# Mutating a nanobody against a TetR family protein

A helical surface that mixes charged side chains with small hydrophobic patches poses a chemical problem: a binder must cover the nonpolar groups without leaving buried charges unpaired. The target here, a TetR family regulatory protein from Thalassovita, presents such a surface. All structures and binding outcomes below come from computational prediction, and none has been measured experimentally.

Target sequence: MPEDAAIQQILPRKEPVQERSRKRFERILEEATGLIDAQGVDAVAMKEIAAAAEISIASLYQYFPDKAAIIATLADRFYREGQTCVQSLFATVADAASFEAAMLEMVDSYYGCFLEMPGAFAIWQATQADRRLQLLDEEDCALHVQTVQAAMLRTHPDADSQWVAEAEVMAKLFVGAIAGAVRAAVALPEDEARDLLNLCKTRMLRPAIRASLAA

Starting nanobody: QVQLVESGGGSVQPGESLRLSCQASGRLDDRFTVAWYRQAPGKQRELVARILPGGLTIYGDSAWGRFTISRDNTRNTVYLQMTSLNVEDTAVYYCNGILLPGRRYLSLSRYWGRGTQVTVSS

Numbering is sequential along each chain, not by an antibody scheme. Each mutant is built on and compared with the current lead, the best nanobody so far. CDR1 to CDR3 are its binding loops.

## Leucine 52 to alanine, leucine 108 to tryptophan, arginine 110 to lysine

Leu52 in CDR2 rests against target Leu135 and Leu136. In CDR3, Leu108 contacts target Ala142 and Leu143, while Arg110 grazes Leu143. Predicted binding is much weaker, with no reliable placement of the nanobody. Lost packing at 52 or crowding at 108 could be responsible.

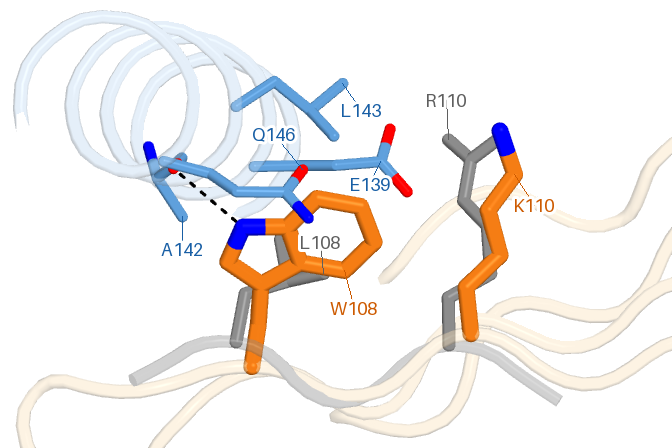
Leucine 108 to tryptophan and arginine 110 to lysine (old gray, new orange), near target Ala142 and Leu143 (blue). Here and below, any dashes link polar atoms that lie close in one sampled model; only those that persist from model to model count as bonds in the text.

## Arginine 50 to tyrosine

Arg50 in CDR2 forms salt bridges with target Asp76 and Glu139, despite lying near target Arg80. The calculation strongly disfavors the mutant and finds no convincing complex. Neutral tyrosine presumably leaves both carboxylates without their partner.

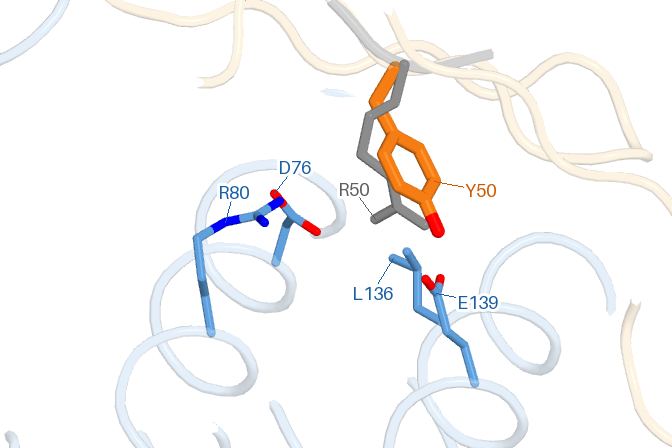
Arginine 50 to tyrosine, overlaid on the earlier pose, near target Asp76 and Glu139.

## Proline 53 to tryptophan, tyrosine 59 to isoleucine, proline 101 to tyrosine

Pro53 touches target Leu135, Pro101 touches target Ala142, and Tyr59 skims target Phe25. The mutant comes out behind in the prediction. Neither new aromatic residue holds a contact and Ile59 stays marginal, so lost proline packing may contribute.

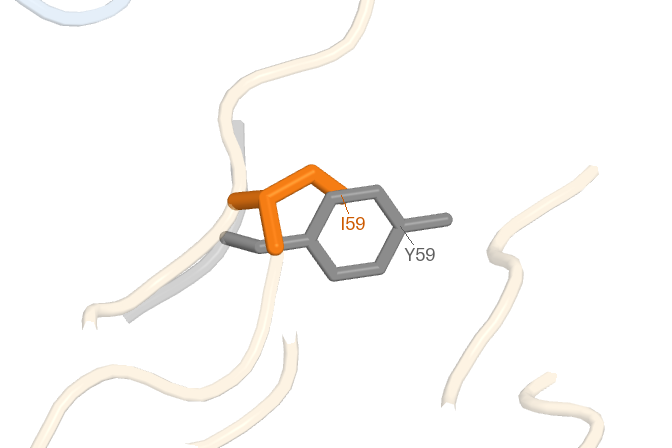
Tyrosine 59 to isoleucine, with no target residue close enough to draw.

## Leucine 56 to histidine, leucine 108 to phenylalanine

Leu56 in CDR2 lies among target Ala68, Ala72, Arg132 and Leu133, while Leu108 meets target Ala142 and Leu143. The predicted effect is strongly negative, leaving no dependable pose. Polar histidine may suit its largely nonpolar patch poorly, or phenylalanine may be too bulky.

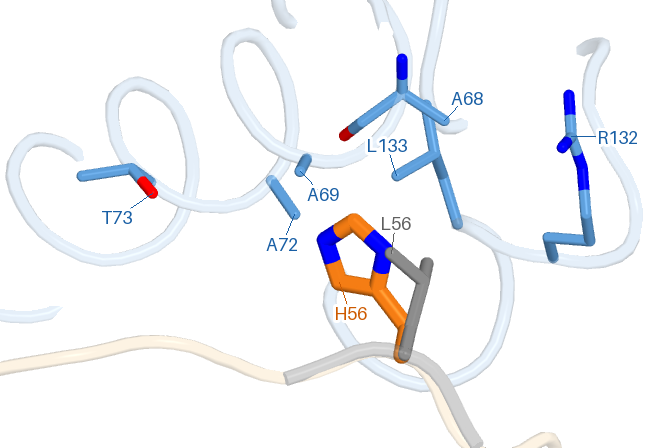
Leucine 56 to histidine, overlaid on the earlier pose, near target Ala72, Arg132 and Leu133.

## Leucine 108 to alanine

Besides touching target Ala142 and Leu143, Leu108 makes a backbone hydrogen bond to target Gln146. Alanine is predicted to boost binding, and this mutant becomes the current lead. Ala108 keeps the packing and bonds backbone to backbone with Ala142. Nanobody Thr33, Ile98 and Leu106 gain contacts with target Glu139, Leu143 and Lys172, respectively. A smaller side chain probably lets CDR3 settle closer to the helix.

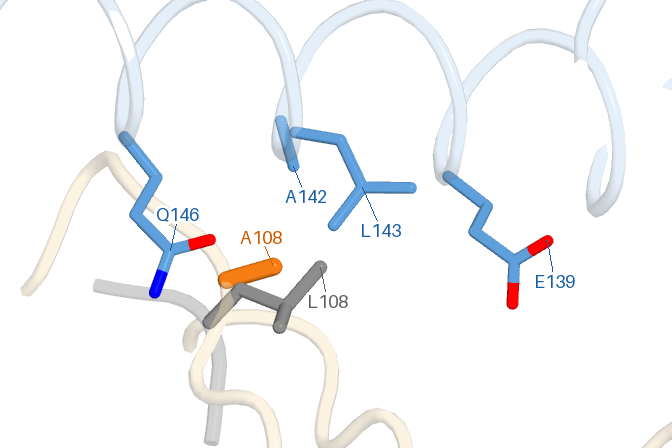
Leucine 108 to alanine, near target Ala142, Leu143 and Gln146.

## Isoleucine 58 to tyrosine, isoleucine 98 to histidine, tyrosine 105 to phenylalanine

Ile58 sits against target Ala72, Asp76 and Leu136, and Ile98 against target Glu139 and Leu143. Tyr105 brushes target Glu168. The mutant falls far behind in the prediction, without a credible pose. Rings may fit badly where either isoleucine packs.

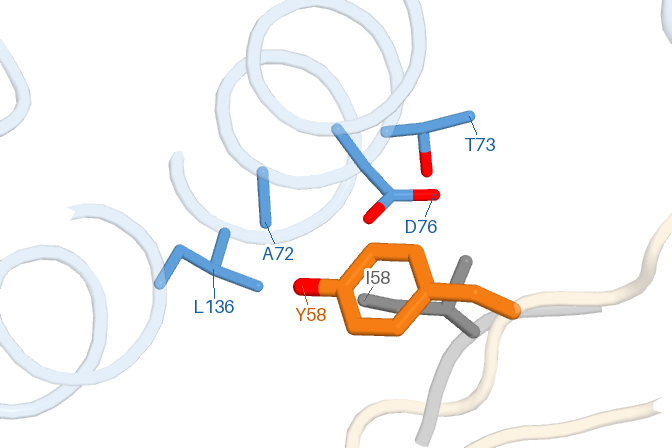
Isoleucine 58 to tyrosine, near target Ala72, Asp76 and Leu136.

## Glycine 54 to aspartate

Gly54 in CDR2 scarcely reaches target Leu135. The mutation is predicted to diminish binding sharply, and no clear complex emerges. So slight a contact does not explain this, but the loop may need glycine's flexibility or tolerate charge poorly.

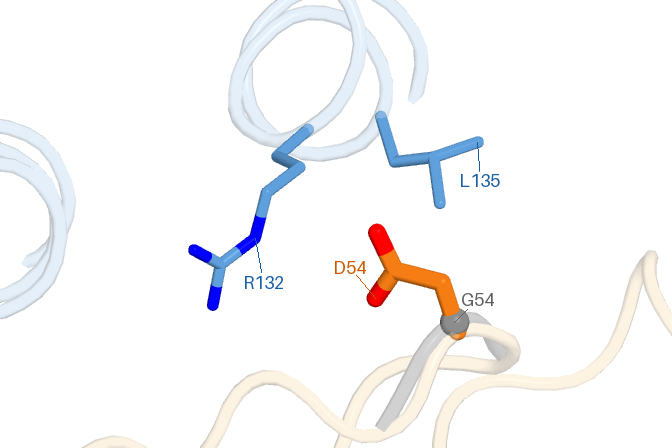
Glycine 54 to aspartate, near target Arg132 and Leu135.

## Threonine 33 to aspartate, isoleucine 98 to lysine, leucine 106 to methionine

Thr33 in CDR1 hydrogen-bonds to target Glu139, which Ile98 also touches. Leu106 lies on target Glu168, Val169 and Lys172. The combination is heavily disfavored by the calculation and has no trustworthy pose. Asp33 could repel Glu139, and Lys98 could bury a charge.

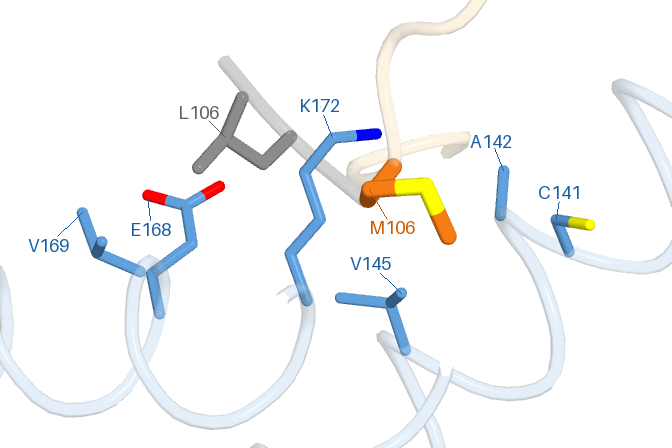
Leucine 106 to methionine, overlaid on the earlier pose, near target Glu168, Val169 and Lys172.

## Threonine 57 to alanine

Thr57 in CDR2 has no lasting contact with the target. Predicted binding is essentially unchanged, and the mutation is not kept. Alanine also finds no partner, which probably explains the indifference.

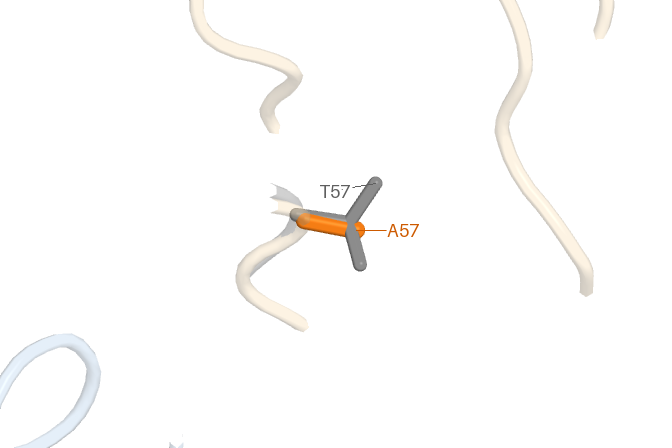
Threonine 57 to alanine, with no target residue within drawing range.

## Serine 107 to glutamate

Ser107 in CDR3 touches target Val145 and Gln146 and hydrogen-bonds to Gln149. The predicted effect is negative. Glu107 lies near target Glu168, and nanobody Leu106 loses its backbone bond to that residue, suggesting that repulsion disturbs the loop.

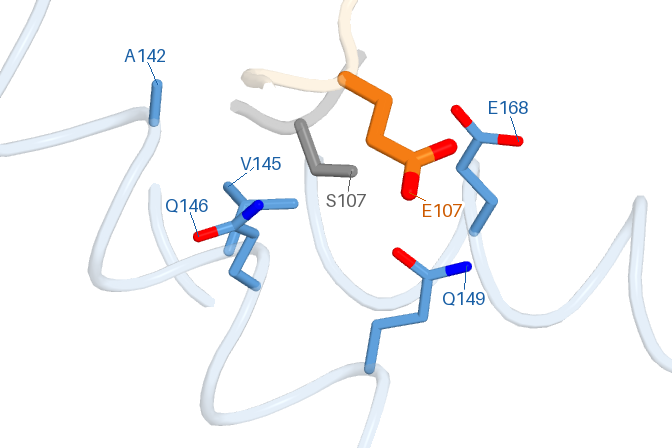
Serine 107 to glutamate, near target Gln149 and Glu168.

## Leucine 56 to isoleucine

In the current lead, Leu56 contacts target Ala72 and Arg132. The mutant comes out about level in the prediction and is set aside. Ile56 meets target Arg132 and Leu133, apparently an even exchange of hydrophobic packing.

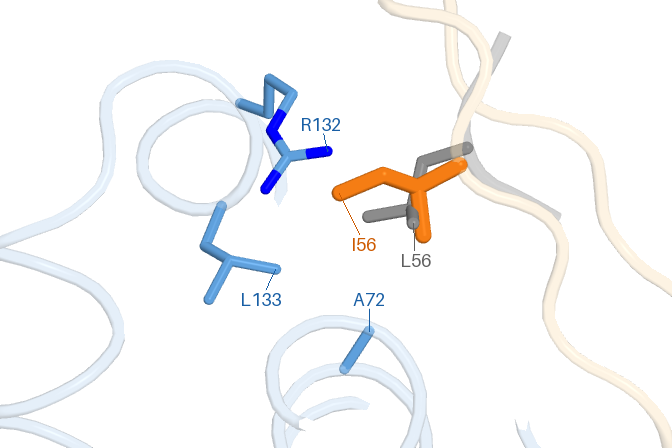
Leucine 56 to isoleucine, near target Ala72, Arg132 and Leu133.

## Leucine 100 to phenylalanine

Leu100 in CDR3 leans on target Glu139. With phenylalanine, predicted binding is weaker. The ring also reaches target Leu135 and Glu138, but nanobody Trp64, Leu106 and Ser107 lose hydrogen bonds. Its bulk may shift the wider interface.

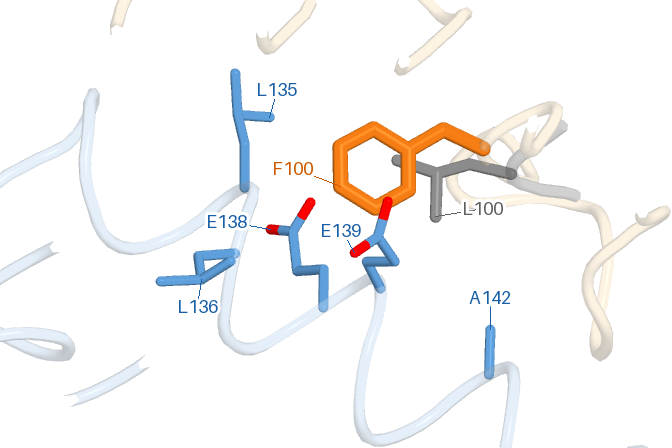
Leucine 100 to phenylalanine, near target Leu135, Glu138 and Glu139.

## Leucine 56 to isoleucine, serine 109 to aspartate, arginine 110 to glutamine

Leu56 touches target Ala72 and Arg132. Ser109 grazes target Gln146, while Arg110 hydrogen-bonds to it and contacts target Leu143. The predicted effect is neutral, so the current lead stands. Ile56 again meets target Arg132 and Leu133. Asp109 and Gln110 make only glancing contacts, suggesting that this end of CDR3 contributes little.

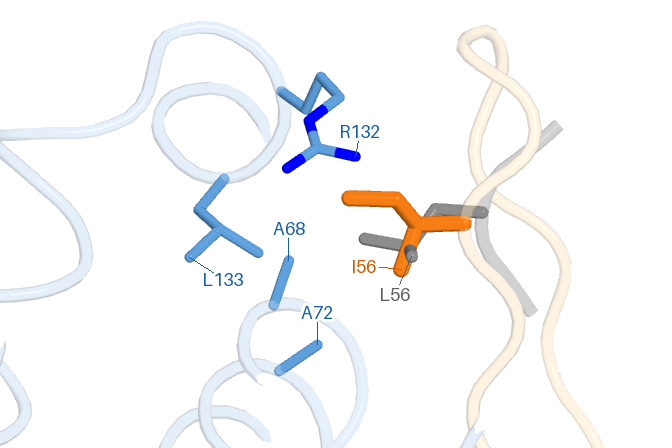
Leucine 56 to isoleucine, near target Ala68, Arg132 and Leu133.

## Threonine 33 to arginine, isoleucine 98 to proline, leucine 106 to tyrosine

Thr33 and Ile98 both contact target Glu139, and Leu106 covers target Glu168, Val169 and Lys172. Predicted binding is far weaker, and the nanobody cannot be placed with confidence. Arginine may be too long for threonine's niche, or proline may distort the base of CDR3.

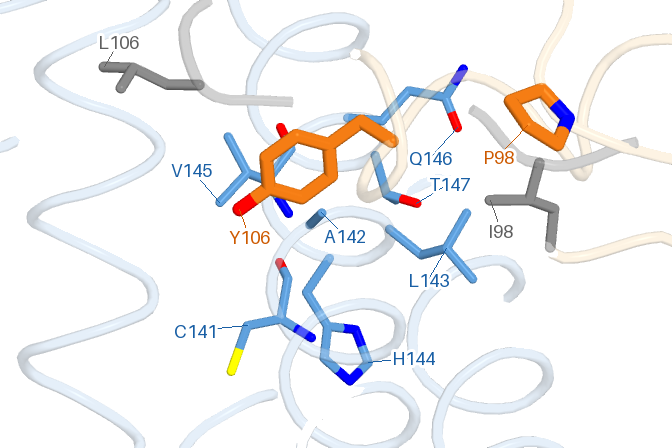
Leucine 106 to tyrosine and isoleucine 98 to proline, overlaid on the earlier pose, near target Ala142, Leu143 and Val145.

## Leucine 56 to isoleucine, tyrosine 59 to phenylalanine, tyrosine 105 to proline

Leu56 rests on target Ala72 and Arg132, while Tyr59 and Tyr105 only brush target Phe25 and Glu168, respectively. The calculation favors this mutant, which becomes the current lead. Phe59 nestles against target Phe25, Phe64 and Pro65, with a backbone hydrogen bond to Thr73. Ile56 touches target Ala68, Arg132 and Leu133, and Pro105 stays peripheral. Losing the hydroxyl may help residue 59 join the aromatic patch, although its contribution is not isolated.

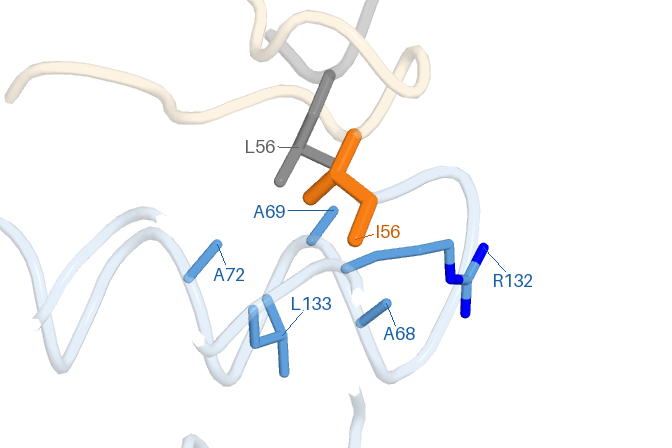
Leucine 56 to isoleucine, near target Ala68, Ala72, Arg132 and Leu133.

## Glycine 54 to aspartate, threonine 57 to alanine, glycine 102 to proline

Neither glycine holds a contact with the target, and Thr57 lightly touches target Pro65, Ala69, Ala72 and Thr73. The mutant comes out far behind in the prediction, with no reliable pose. Asp54 could account for this, having been strongly disfavored alone, although Pro102 may also strain CDR3.

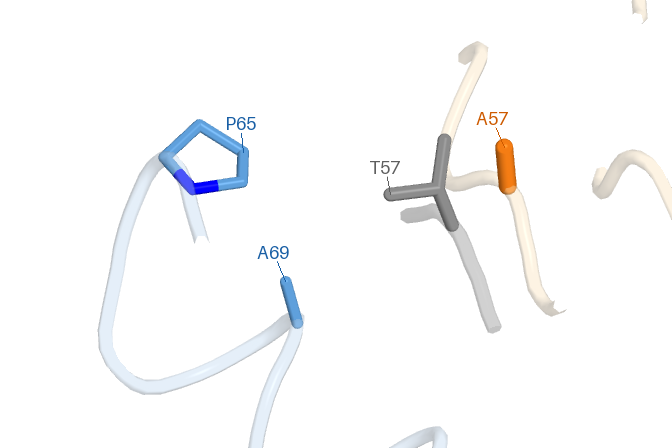
Threonine 57 to alanine, near target Pro65 and Ala69.

## Proline 101 to methionine, leucine 106 to phenylalanine

Pro101 touches target Ala142, while Leu106 lies on target Glu168, Val169 and Lys172. Predicted binding is stronger, making this the current lead. Met101 has no stable partner, and Phe106 now rests on target Glu138. Nanobody Arg104 moves its salt bridge from target Glu168 to Glu138, replacing that of nanobody Arg31, and the Pro105 backbone bonds to target Lys172. The gain probably reflects a rearranged CDR3 and cannot be assigned to either mutation alone.

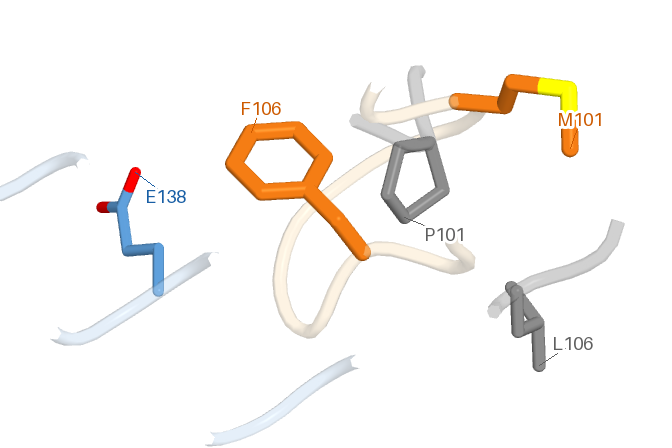
Leucine 106 to phenylalanine and proline 101 to methionine, with the previous nanobody overlaid on the new pose, near target Glu138.

## Serine 107 to threonine

Ser107 now hydrogen-bonds to target Glu168. Threonine leaves predicted binding about the same and is not kept. It only skims target Ala142, Glu168 and Lys172, suggesting that the hydrogen bond is dispensable.

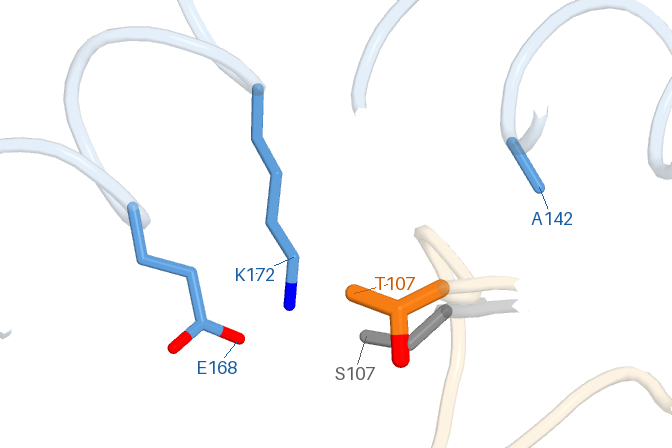
Serine 107 to threonine, near target Ala142, Glu168 and Lys172.

## The final nanobody and what the predictions favor

The best design carries six new residues, Ile56, Phe59, Met101, Pro105, Phe106 and Ala108. It comes out far ahead of the starting nanobody in the prediction, with a confidently modelled interface.

Final nanobody: QVQLVESGGGSVQPGESLRLSCQASGRLDDRFTVAWYRQAPGKQRELVARILPGGITIFGDSAWGRFTISRDNTRNTVYLQMTSLNVEDTAVYYCNGILLMGRRPFSASRYWGRGTQVTVSS

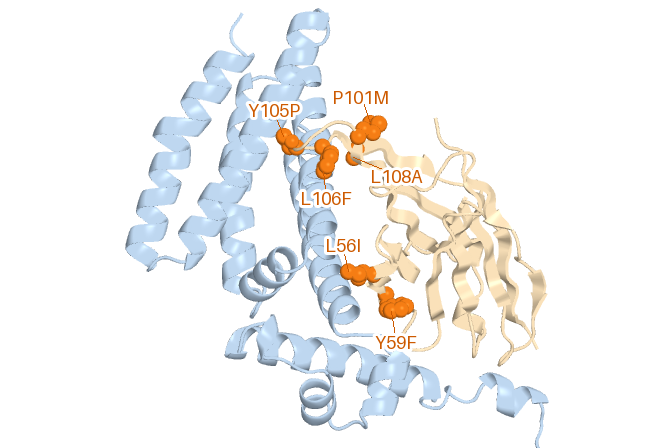
The final complex, with the target in pale blue, the nanobody in pale orange and the mutated side chains as orange spheres.

The predictions favor a positive charge at nanobody position 50, where arginine pairs with target Asp76 and Glu139. Around it, they favor aliphatic side chains at 52, 56, 58, 98 and 100, covering the target helices near Ala72 and from Arg132 to Glu139. Nanobody Phe59 and Trp64 supply aromatic packing on target Phe25. In CDR3, the calculation prefers a small alanine at 108 against target Ala142, accepts serine or threonine at 107, and places Arg104 and Phe106 on target Glu138.

Single mutations argue against tyrosine at 50, acidic residues at 54 or 107, and phenylalanine at 100. Rings at 56, 58, 98 or 108 and charges at 33 also appear disfavored by the calculation, though less certainly, since each was tried only alongside other mutations.